The target, the ATP synthase epsilon chain from Leptotrichiaceae: MAKSFNIEAITPSGVTFSTTAEFLKLRTVNGDIGIMADHMPLVTELSYGEMIVKQEKGEEVRYYIDGGFMEVNKERVLILGDEIIESSQIDIERAQREKEVEESKLSKLKEEEDIARANKKIQENLMKIKIGSR

The starting binder, an antibody Fv: VH: EVQLVESGGGLVQPGRSLRLSCTTSGFTFSKYVMSWFRQAPGKGLEWVGFINLKKFGSTAEYAAFVKGRFTISRDDSRSIAYLQMTSLKPEDTAVYYCSRSTQGFYLADYWGQGTLVTVSS VL: DILMTQTPLSLSVTPGQPASISCKSSQSFLEEVEGFALYWYLQKPGQSPQLLIYEVSKRFSGVPERFSGSGSGTDFTLKIRRVEAEDVGVYYCMQNTLFPPTFGQGTKVEIK

The two are predicted to dock like this:
Amino acid sequence: MAKSFNIEAITPSGVTFSTTAEFLKLRTVNGDIGIMADHMPLVTELSYGEMIVKQEKGEEVRYYIDGGFMEVNKERVLILGDEIIESSQIDIERAQREKEVEESKLSKLKEEEDIARANKKIQENLMKIKIGSR
Amino acid sequence: EVQLVESGGGLVQPGRSLRLSCTTSGFTFSKYVMSWFRQAPGKGLEWVGFINLKKFGSTAEYAAFVKGRFTISRDDSRSIAYLQMTSLKPEDTAVYYCSRSTQGFYLADYWGQGTLVTVSS
Amino acid sequence: DILMTQTPLSLSVTPGQPASISCKSSQSFLEEVEGFALYWYLQKPGQSPQLLIYEVSKRFSGVPERFSGSGSGTDFTLKIRRVEAEDVGVYYCMQNTLFPPTFGQGTKVEIK
Repeated sequence: MAKSFNIEAITPSGVTFSTTAEFLKLRTVNGDIGIMADHMPLVTELSYGEMIVKQEKGEEVRYYIDGGFMEVNKERVLILGDEIIESSQIDIERAQREKEVEESKLSKLKEEEDIARANKKIQENLMKIKIGSR
Repeated sequence: EVQLVESGGGLVQPGRSLRLSCTTSGFTFSKYVMSWFRQAPGKGLEWVGFINLKKFGSTAEYAAFVKGRFTISRDDSRSIAYLQMTSLKPEDTAVYYCSRSTQGFYLADYWGQGTLVTVSS
Repeated sequence: DILMTQTPLSLSVTPGQPASISCKSSQSFLEEVEGFALYWYLQKPGQSPQLLIYEVSKRFSGVPERFSGSGSGTDFTLKIRRVEAEDVGVYYCMQNTLFPPTFGQGTKVEIK
């Protein structure tokens, strides 16, 4: 039985979940990271991607997270994001439509910042589709 | 060129205090965790502690055998890390190394040459 | 604390021959997770430690290809394909994923 730790995930809308987990995997701006009990203290910026929470008793729950911050300390792991969506709650059809809207904008955009922003939105929606289709 | 130079070591009596400095150059100091390690003469390496980035509040963590006695601090304007040692014991006798460590994964990639601290009556 | 156990503690090698150093941790870690921090350091005589391998198997900048790291679970290995005179010193494995960071006891490598 692996040692467990507390996770709290929060968005502007409130607490998305609070649970006890054996393992947490998510993407930071520096690459994917896994958290176990007694992990070194850490504050890091998160990238958009898949977050996997293995709860006590072996249940894995998957989320899309749009980035944010994570703090690991002796008391718990805190995750702050603007959007944290359980895989089963992802609206795949909406993500597909939003991807297509951003794709259609690309040929009209001239500024590097605007093009980069559109490409990022395309990649975020592709990730939602991927996670939601599992 | 990344450089770290420790200074401030010497002979001190048990119970006394000593402050070590780690003067750095060749990299953006404020973007790195600063770590301290030690090595007793003829023995292996031990982790002493680290201090996080100033933008994360300069929080620090310590090995159990020095907690409460050692304090790590940093001066980002001068690119210097410090190890303040108090209540020194003979078992604190070691070469002390500073190292820079990457944010997030704590990769200690470059180390200084070390400074010897001898605690003896 | 995670205990890191190195074997052998001392190794005498003929130049040009391979060397292998084992490091065992007291607790396993998940292999598919980036940031698992099993490191190898070399401390040459009279010098400070220098990083050789990070994240189990990645060579640090400037480290010769004759050095390779491998392992999973609790068992990790550093291999030197053809030992050279400049490779003498004490090799340490280290983990810093779980608090507190801990080192192996060191393996002294000498030339016969």

The site combined target strands, including F23, I33 and L42 to E45, with loops containing N30 and the stretch from M36 to P41. Binder residues are marked HC (heavy chain) or LC (light chain) and numbered sequentially along each chain; unmarked residues are the target's. Every structure here was predicted, and each verdict on binding was computed from those structures, not measured.

At the outset, HC F50, HC Y106, LC F99 and LC P101 surrounded M40, while LC L30 and LC V33 lay against F23. This design was the first reference, the running best on which edits were made and judged.

Round 1 combined HC Q103N, HC Y106F and LC T97L. HC Q103 had hydrogen-bonded to the V43 backbone, HC Y106 had touched M40 and bonded to the P41 backbone, and LC T97 had shared a backbone hydrogen bond with M40. The trio was predicted to boost binding and became the reference. HC N103 now bonded to T44, HC F106 gave up the P41 bond but covered M40 and L42, and LC L97 kept its backbone bond while reaching M36 and H39. Fuller burial of nonpolar surface probably helped, though no single edit could be credited.

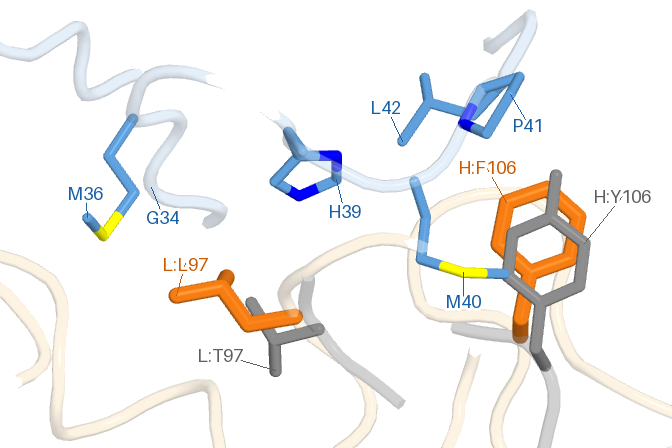
HC Y106F and LC T97L near M36, H39, M40, P41 and L42, with old side chains gray, new ones orange and target residues blue. Only one of the repeated predictions is pictured each time, with dashes for its possible hydrogen bonds; the discussion ignores those that don't recur across predictions.

Round 2 tried HC N103R, LC V33T and LC F36M. HC N103 had bonded to T44, LC V33 had contacted F23, G34 and M36, and LC F36 had covered D32, I33 and G34. The result was a far poorer predicted binder, and it was dropped. No reliable pose emerged, so new contacts could not be read. Arginine may have been too long, or threonine too polar beside F23.

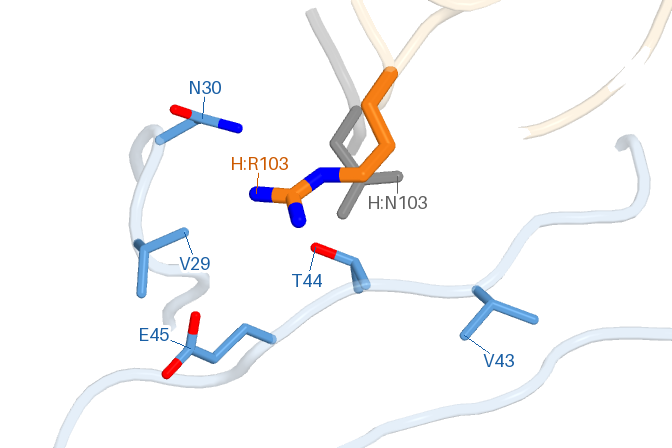
HC N103R beside N30, V43, T44 and E45.

In round 3, HC N103G accompanied LC L97T, L98Q and F99W. Besides the T44 bond, the old residues had supplied contacts from LC L97 to M36, H39 and M40, from LC L98 to M36 and D38, and from LC F99 to M40, P41 and the D38 backbone. Predicted binding diminished sharply, and the reference stood. The model could not place this binder with confidence. Stripping nonpolar cover from M36 while enlarging the ring at M40 plausibly upset the fit.

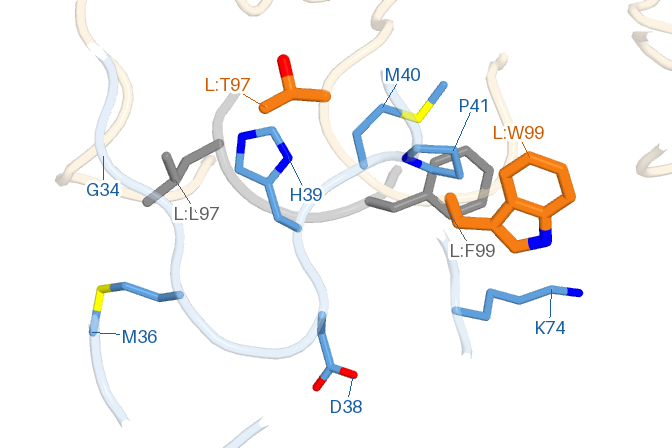
LC F99W and LC L97T around M36, D38, H39, M40 and P41.

Round 4 made LC L30H and LC E32L, replacing a leucine that touched A2 and M36 and a glutamate that leaned on F23. This pair was predicted to diminish binding greatly and was set aside. With no dependable pose, the cause was uncertain, but polar histidine may have suited the methionine less well than leucine.

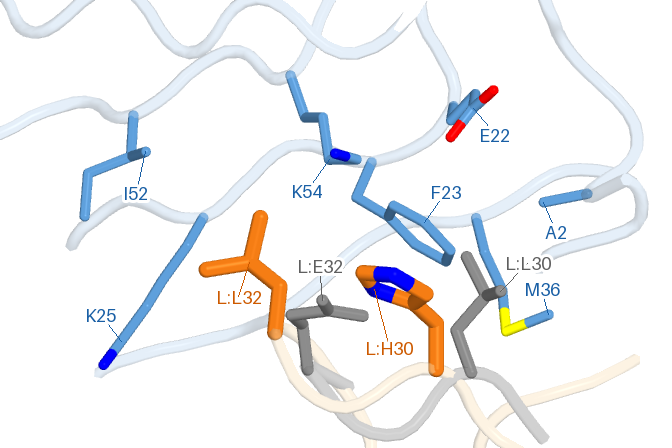
LC L30H and LC E32L near A2, E22, F23 and M36.

Round 5 paired LC S28N with LC F99R. The serine had no lasting target contact, whereas the phenylalanine lay on M40 and P41 and bonded to D38 through its backbone. A much poorer predicted binder resulted, leaving the reference in place. Its position on the target was unresolved. Suspicion fell mainly on the arginine, which put a charge where a ring had met nonpolar side chains.

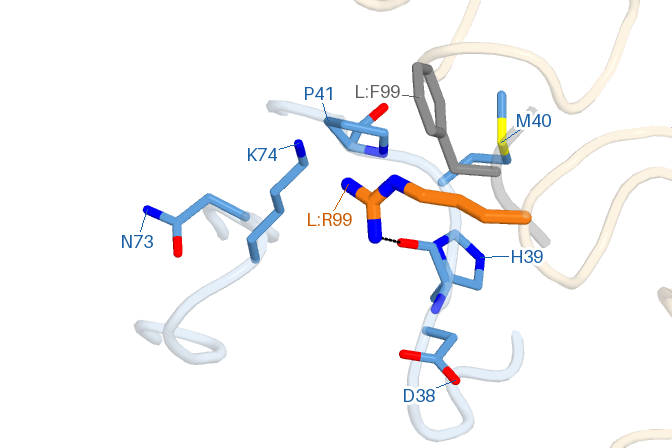
LC F99R alongside D38, M40, P41 and K74.

Round 6 brought together HC F105R, HC F106L, LC V33L and LC L98F. HC F105 had only grazed N30, but HC F106 had covered M40 and L42, LC V33 had met F23, G34 and M36, and LC L98 had touched M36 and D38. The set was predicted to diminish binding severely and was discarded. No trustworthy complex was obtained. Losing the ring over M40 or crowding F23 could have been responsible, but the edits could not be separated.

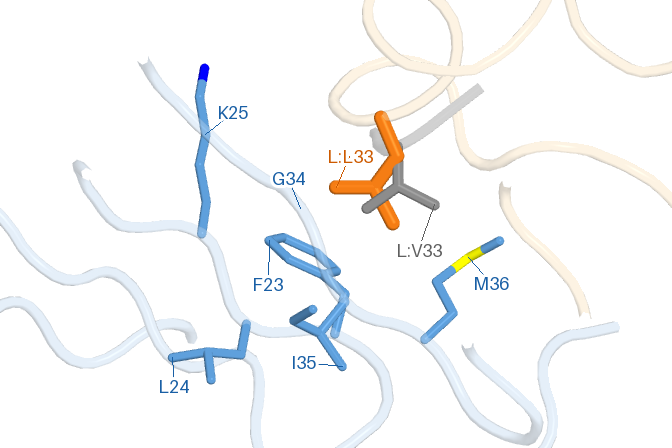
LC V33L next to F23, G34 and M36.

The edits of round 7 were HC K55H, LC E32W and LC F99Y. HC K55 had formed a salt bridge with E45, LC E32 had touched F23, and LC F99 had held D38, M40 and P41. This variant was a far poorer predicted binder and was not kept. It had no convincing pose. Histidine, mostly neutral, would be expected to weaken the salt bridge, and either larger ring might have fitted badly.

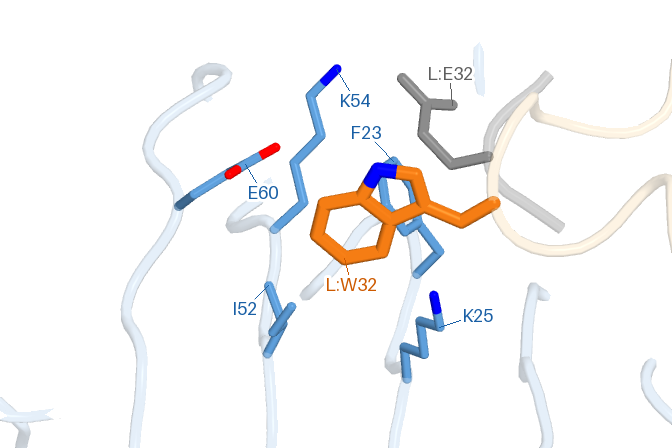
LC E32W near F23, K25 and E60.

Round 8 tested HC F50V with LC F99Y, changing two phenylalanines that both rested on M40. Predicted binding diminished steeply, so the reference remained. The binder again could not be positioned reliably. Methionine sits well against aromatic rings, and removing one while adding a hydroxyl to another probably spoiled its surroundings. Every replacement of LC F99 had fared badly, though always alongside other edits.

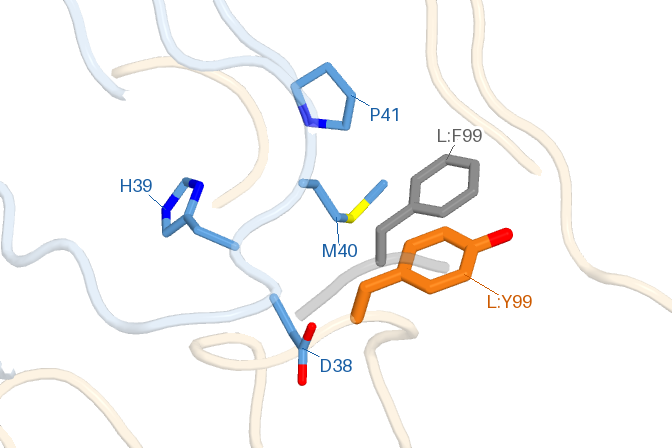
LC F99Y beside D38, H39, M40 and P41.

Round 9 joined HC F105Q to LC L98F. HC F105 had merely brushed N30, and LC L98 had contacted M36 and D38. The pair gave a better predicted binder, the new reference. HC Q105 hydrogen-bonded to T28 and the backbones of N30 and G31, and lay against N30 and I33. LC F98 kept the leucine's partners, while HC N103 gained a backbone bond to N30 and LC L30 reached E22 and F23. A neutral amide likely suited this polar loop, although the edits were not tested apart. Evidently LC L98F, also present in round 6, was not harmful in every setting.

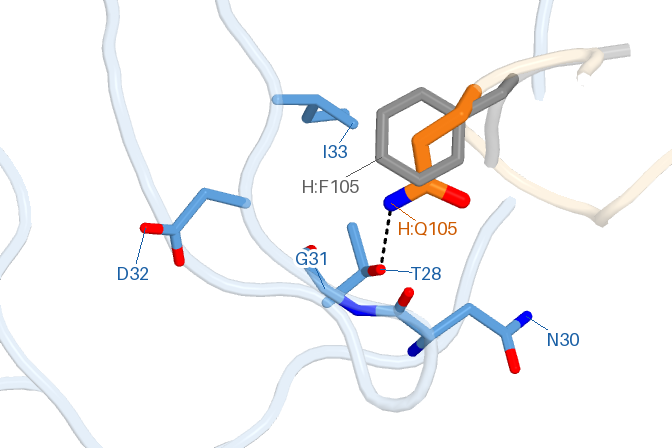
HC F105Q among T28, N30, G31 and I33.

Round 10 introduced HC S101M and LC N96A. The serine had no consistent target contact, and the asparagine only skimmed M40. These edits were predicted to diminish binding and were not adopted. Neither new residue gained a contact, yet HC N103 lost its packing against T44, and HC Q105 lost its T28 bond and its packing against N30. The effect was probably indirect, through the shape of the heavy-chain loop.

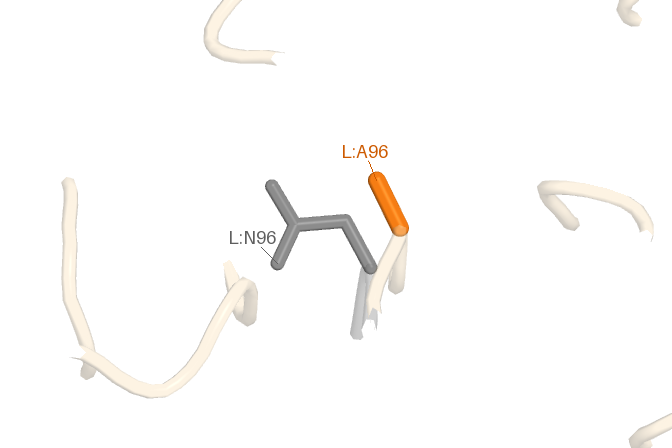
LC N96A, with no target residue close enough to be drawn.

Round 11 combined HC K55H with HC G104A. The lysine had paired with E45, and the glycine had lightly touched I33, L42 and T44. The design was a much poorer predicted binder and was abandoned. No credible pose was found. Even a methyl group may have crowded the glycine's position, and the salt bridge was again at risk.

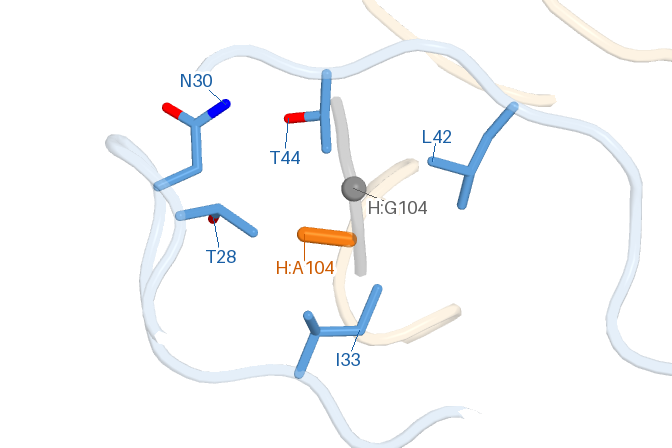
HC G104A near I33, L42 and T44.

Round 12 revisited HC S101M and LC N96A, adding HC T102I and LC E34G. Of the old residues, only LC N96 had a regular contact, a faint one with M40. Together the edits were predicted to boost binding, and this became the reference. HC I102 now rested on N30, while the other three gained no contacts. An unfavorable approach of LC E32 to the like-charged E60 disappeared, as did the bond from HC Q105 to T28 and the contact of LC L30 with E22. Comparison with round 10 pointed to HC T102I, LC E34G or both, perhaps through added packing and less repulsion.

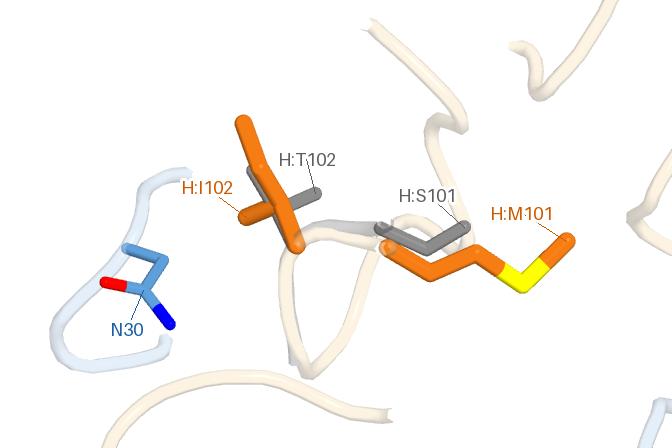
HC T102I and HC S101M, shown with N30.

Round 13 tried HC N103T and LC F98W. The asparagine had bonded to N30 through its own backbone and to the backbone of V43, and the phenylalanine had covered M36 and D38. This combination was predicted to diminish binding greatly, and the reference held. HC T103 kept the N30 bond and touched T44 but lost the V43 bond. LC W98 found no new partners, and HC Q105 stopped packing against N30 and I33. Short, branched threonine may have been unable to replace the amide, unsettling the loop.

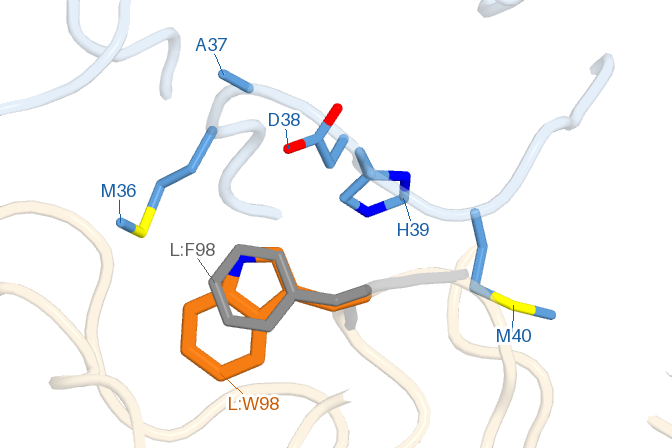
LC F98W beside M36, A37 and D38.

Round 14 made HC F106W and LC A96Y. The phenylalanine had lain on M40 and L42, and the alanine had scarcely reached M40. The outcome was a far poorer predicted binder, which was rejected. HC W106 kept both partners, LC Y96 pressed against M40, and LC F36 gained K25 and D32. However, HC Q105 lost I33, and LC E32 again approached E60. The contacts did not fully explain so large a drop; two bulkier rings may have overfilled the space around M40.

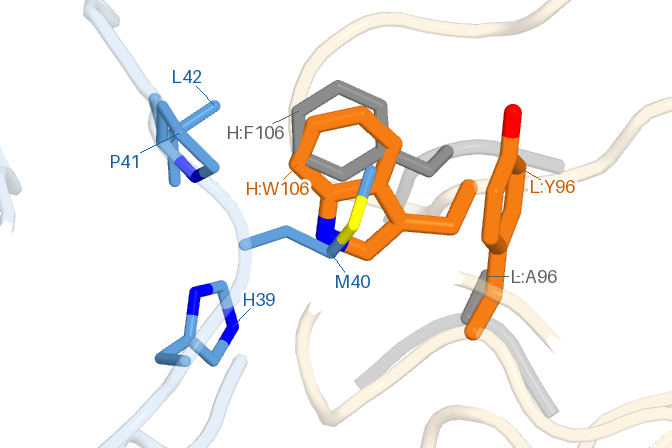
HC F106W and LC A96Y around H39, M40, P41 and L42.

The best design came from round 12 and was a far better predicted binder than the start, with a confidently modelled interface. It carried HC S101M, T102I, Q103N, F105Q and Y106F, with LC E34G, N96A, T97L and L98F.

Its sequence: VH: EVQLVESGGGLVQPGRSLRLSCTTSGFTFSKYVMSWFRQAPGKGLEWVGFINLKKFGSTAEYAAFVKGRFTISRDDSRSIAYLQMTSLKPEDTAVYYCSRMINGQFLADYWGQGTLVTVSS VL: DILMTQTPLSLSVTPGQPASISCKSSQSFLEEVGGFALYWYLQKPGQSPQLLIYEVSKRFSGVPERFSGSGSGTDFTLKIRRVEAEDVGVYYCMQALFFPPTFGQGTKVEIK

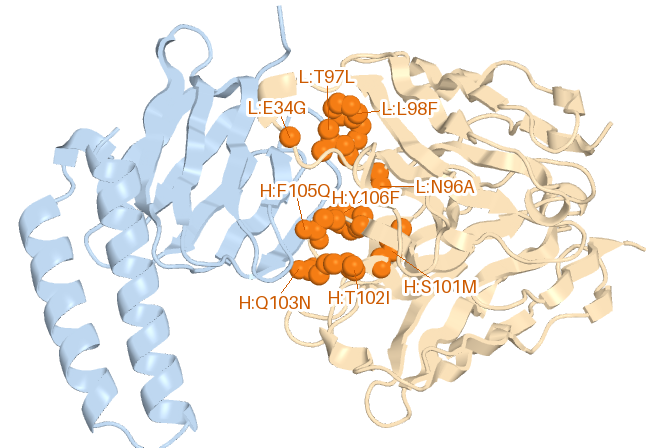
The whole final complex, with the target pale blue, the binder pale orange and side chains that differ from the start as orange spheres.

The predictions favored a snug nonpolar enclosure for M40, built from HC F50, HC F106, LC F99 and LC P101 and anchored by backbone bonds from LC L97 to M40 and LC F99 to D38. The F23 and M36 patch suited hydrophobic side chains, supplied by LC L30, V33, L97 and F98. Toward N30 and V43, the preferred arrangement was neutral amides at HC 103 and 105, with isoleucine at HC 102 and glycine at HC 104. HC K55 offered a positive charge to E45, and HC F56 covered V43, T44 and F69. Although no edit was tested alone, the predictions argued against charged, more polar or bulkier replacements for the rings around M40, against removing those rings or the salt bridge, and against bringing acidic side chains near E60.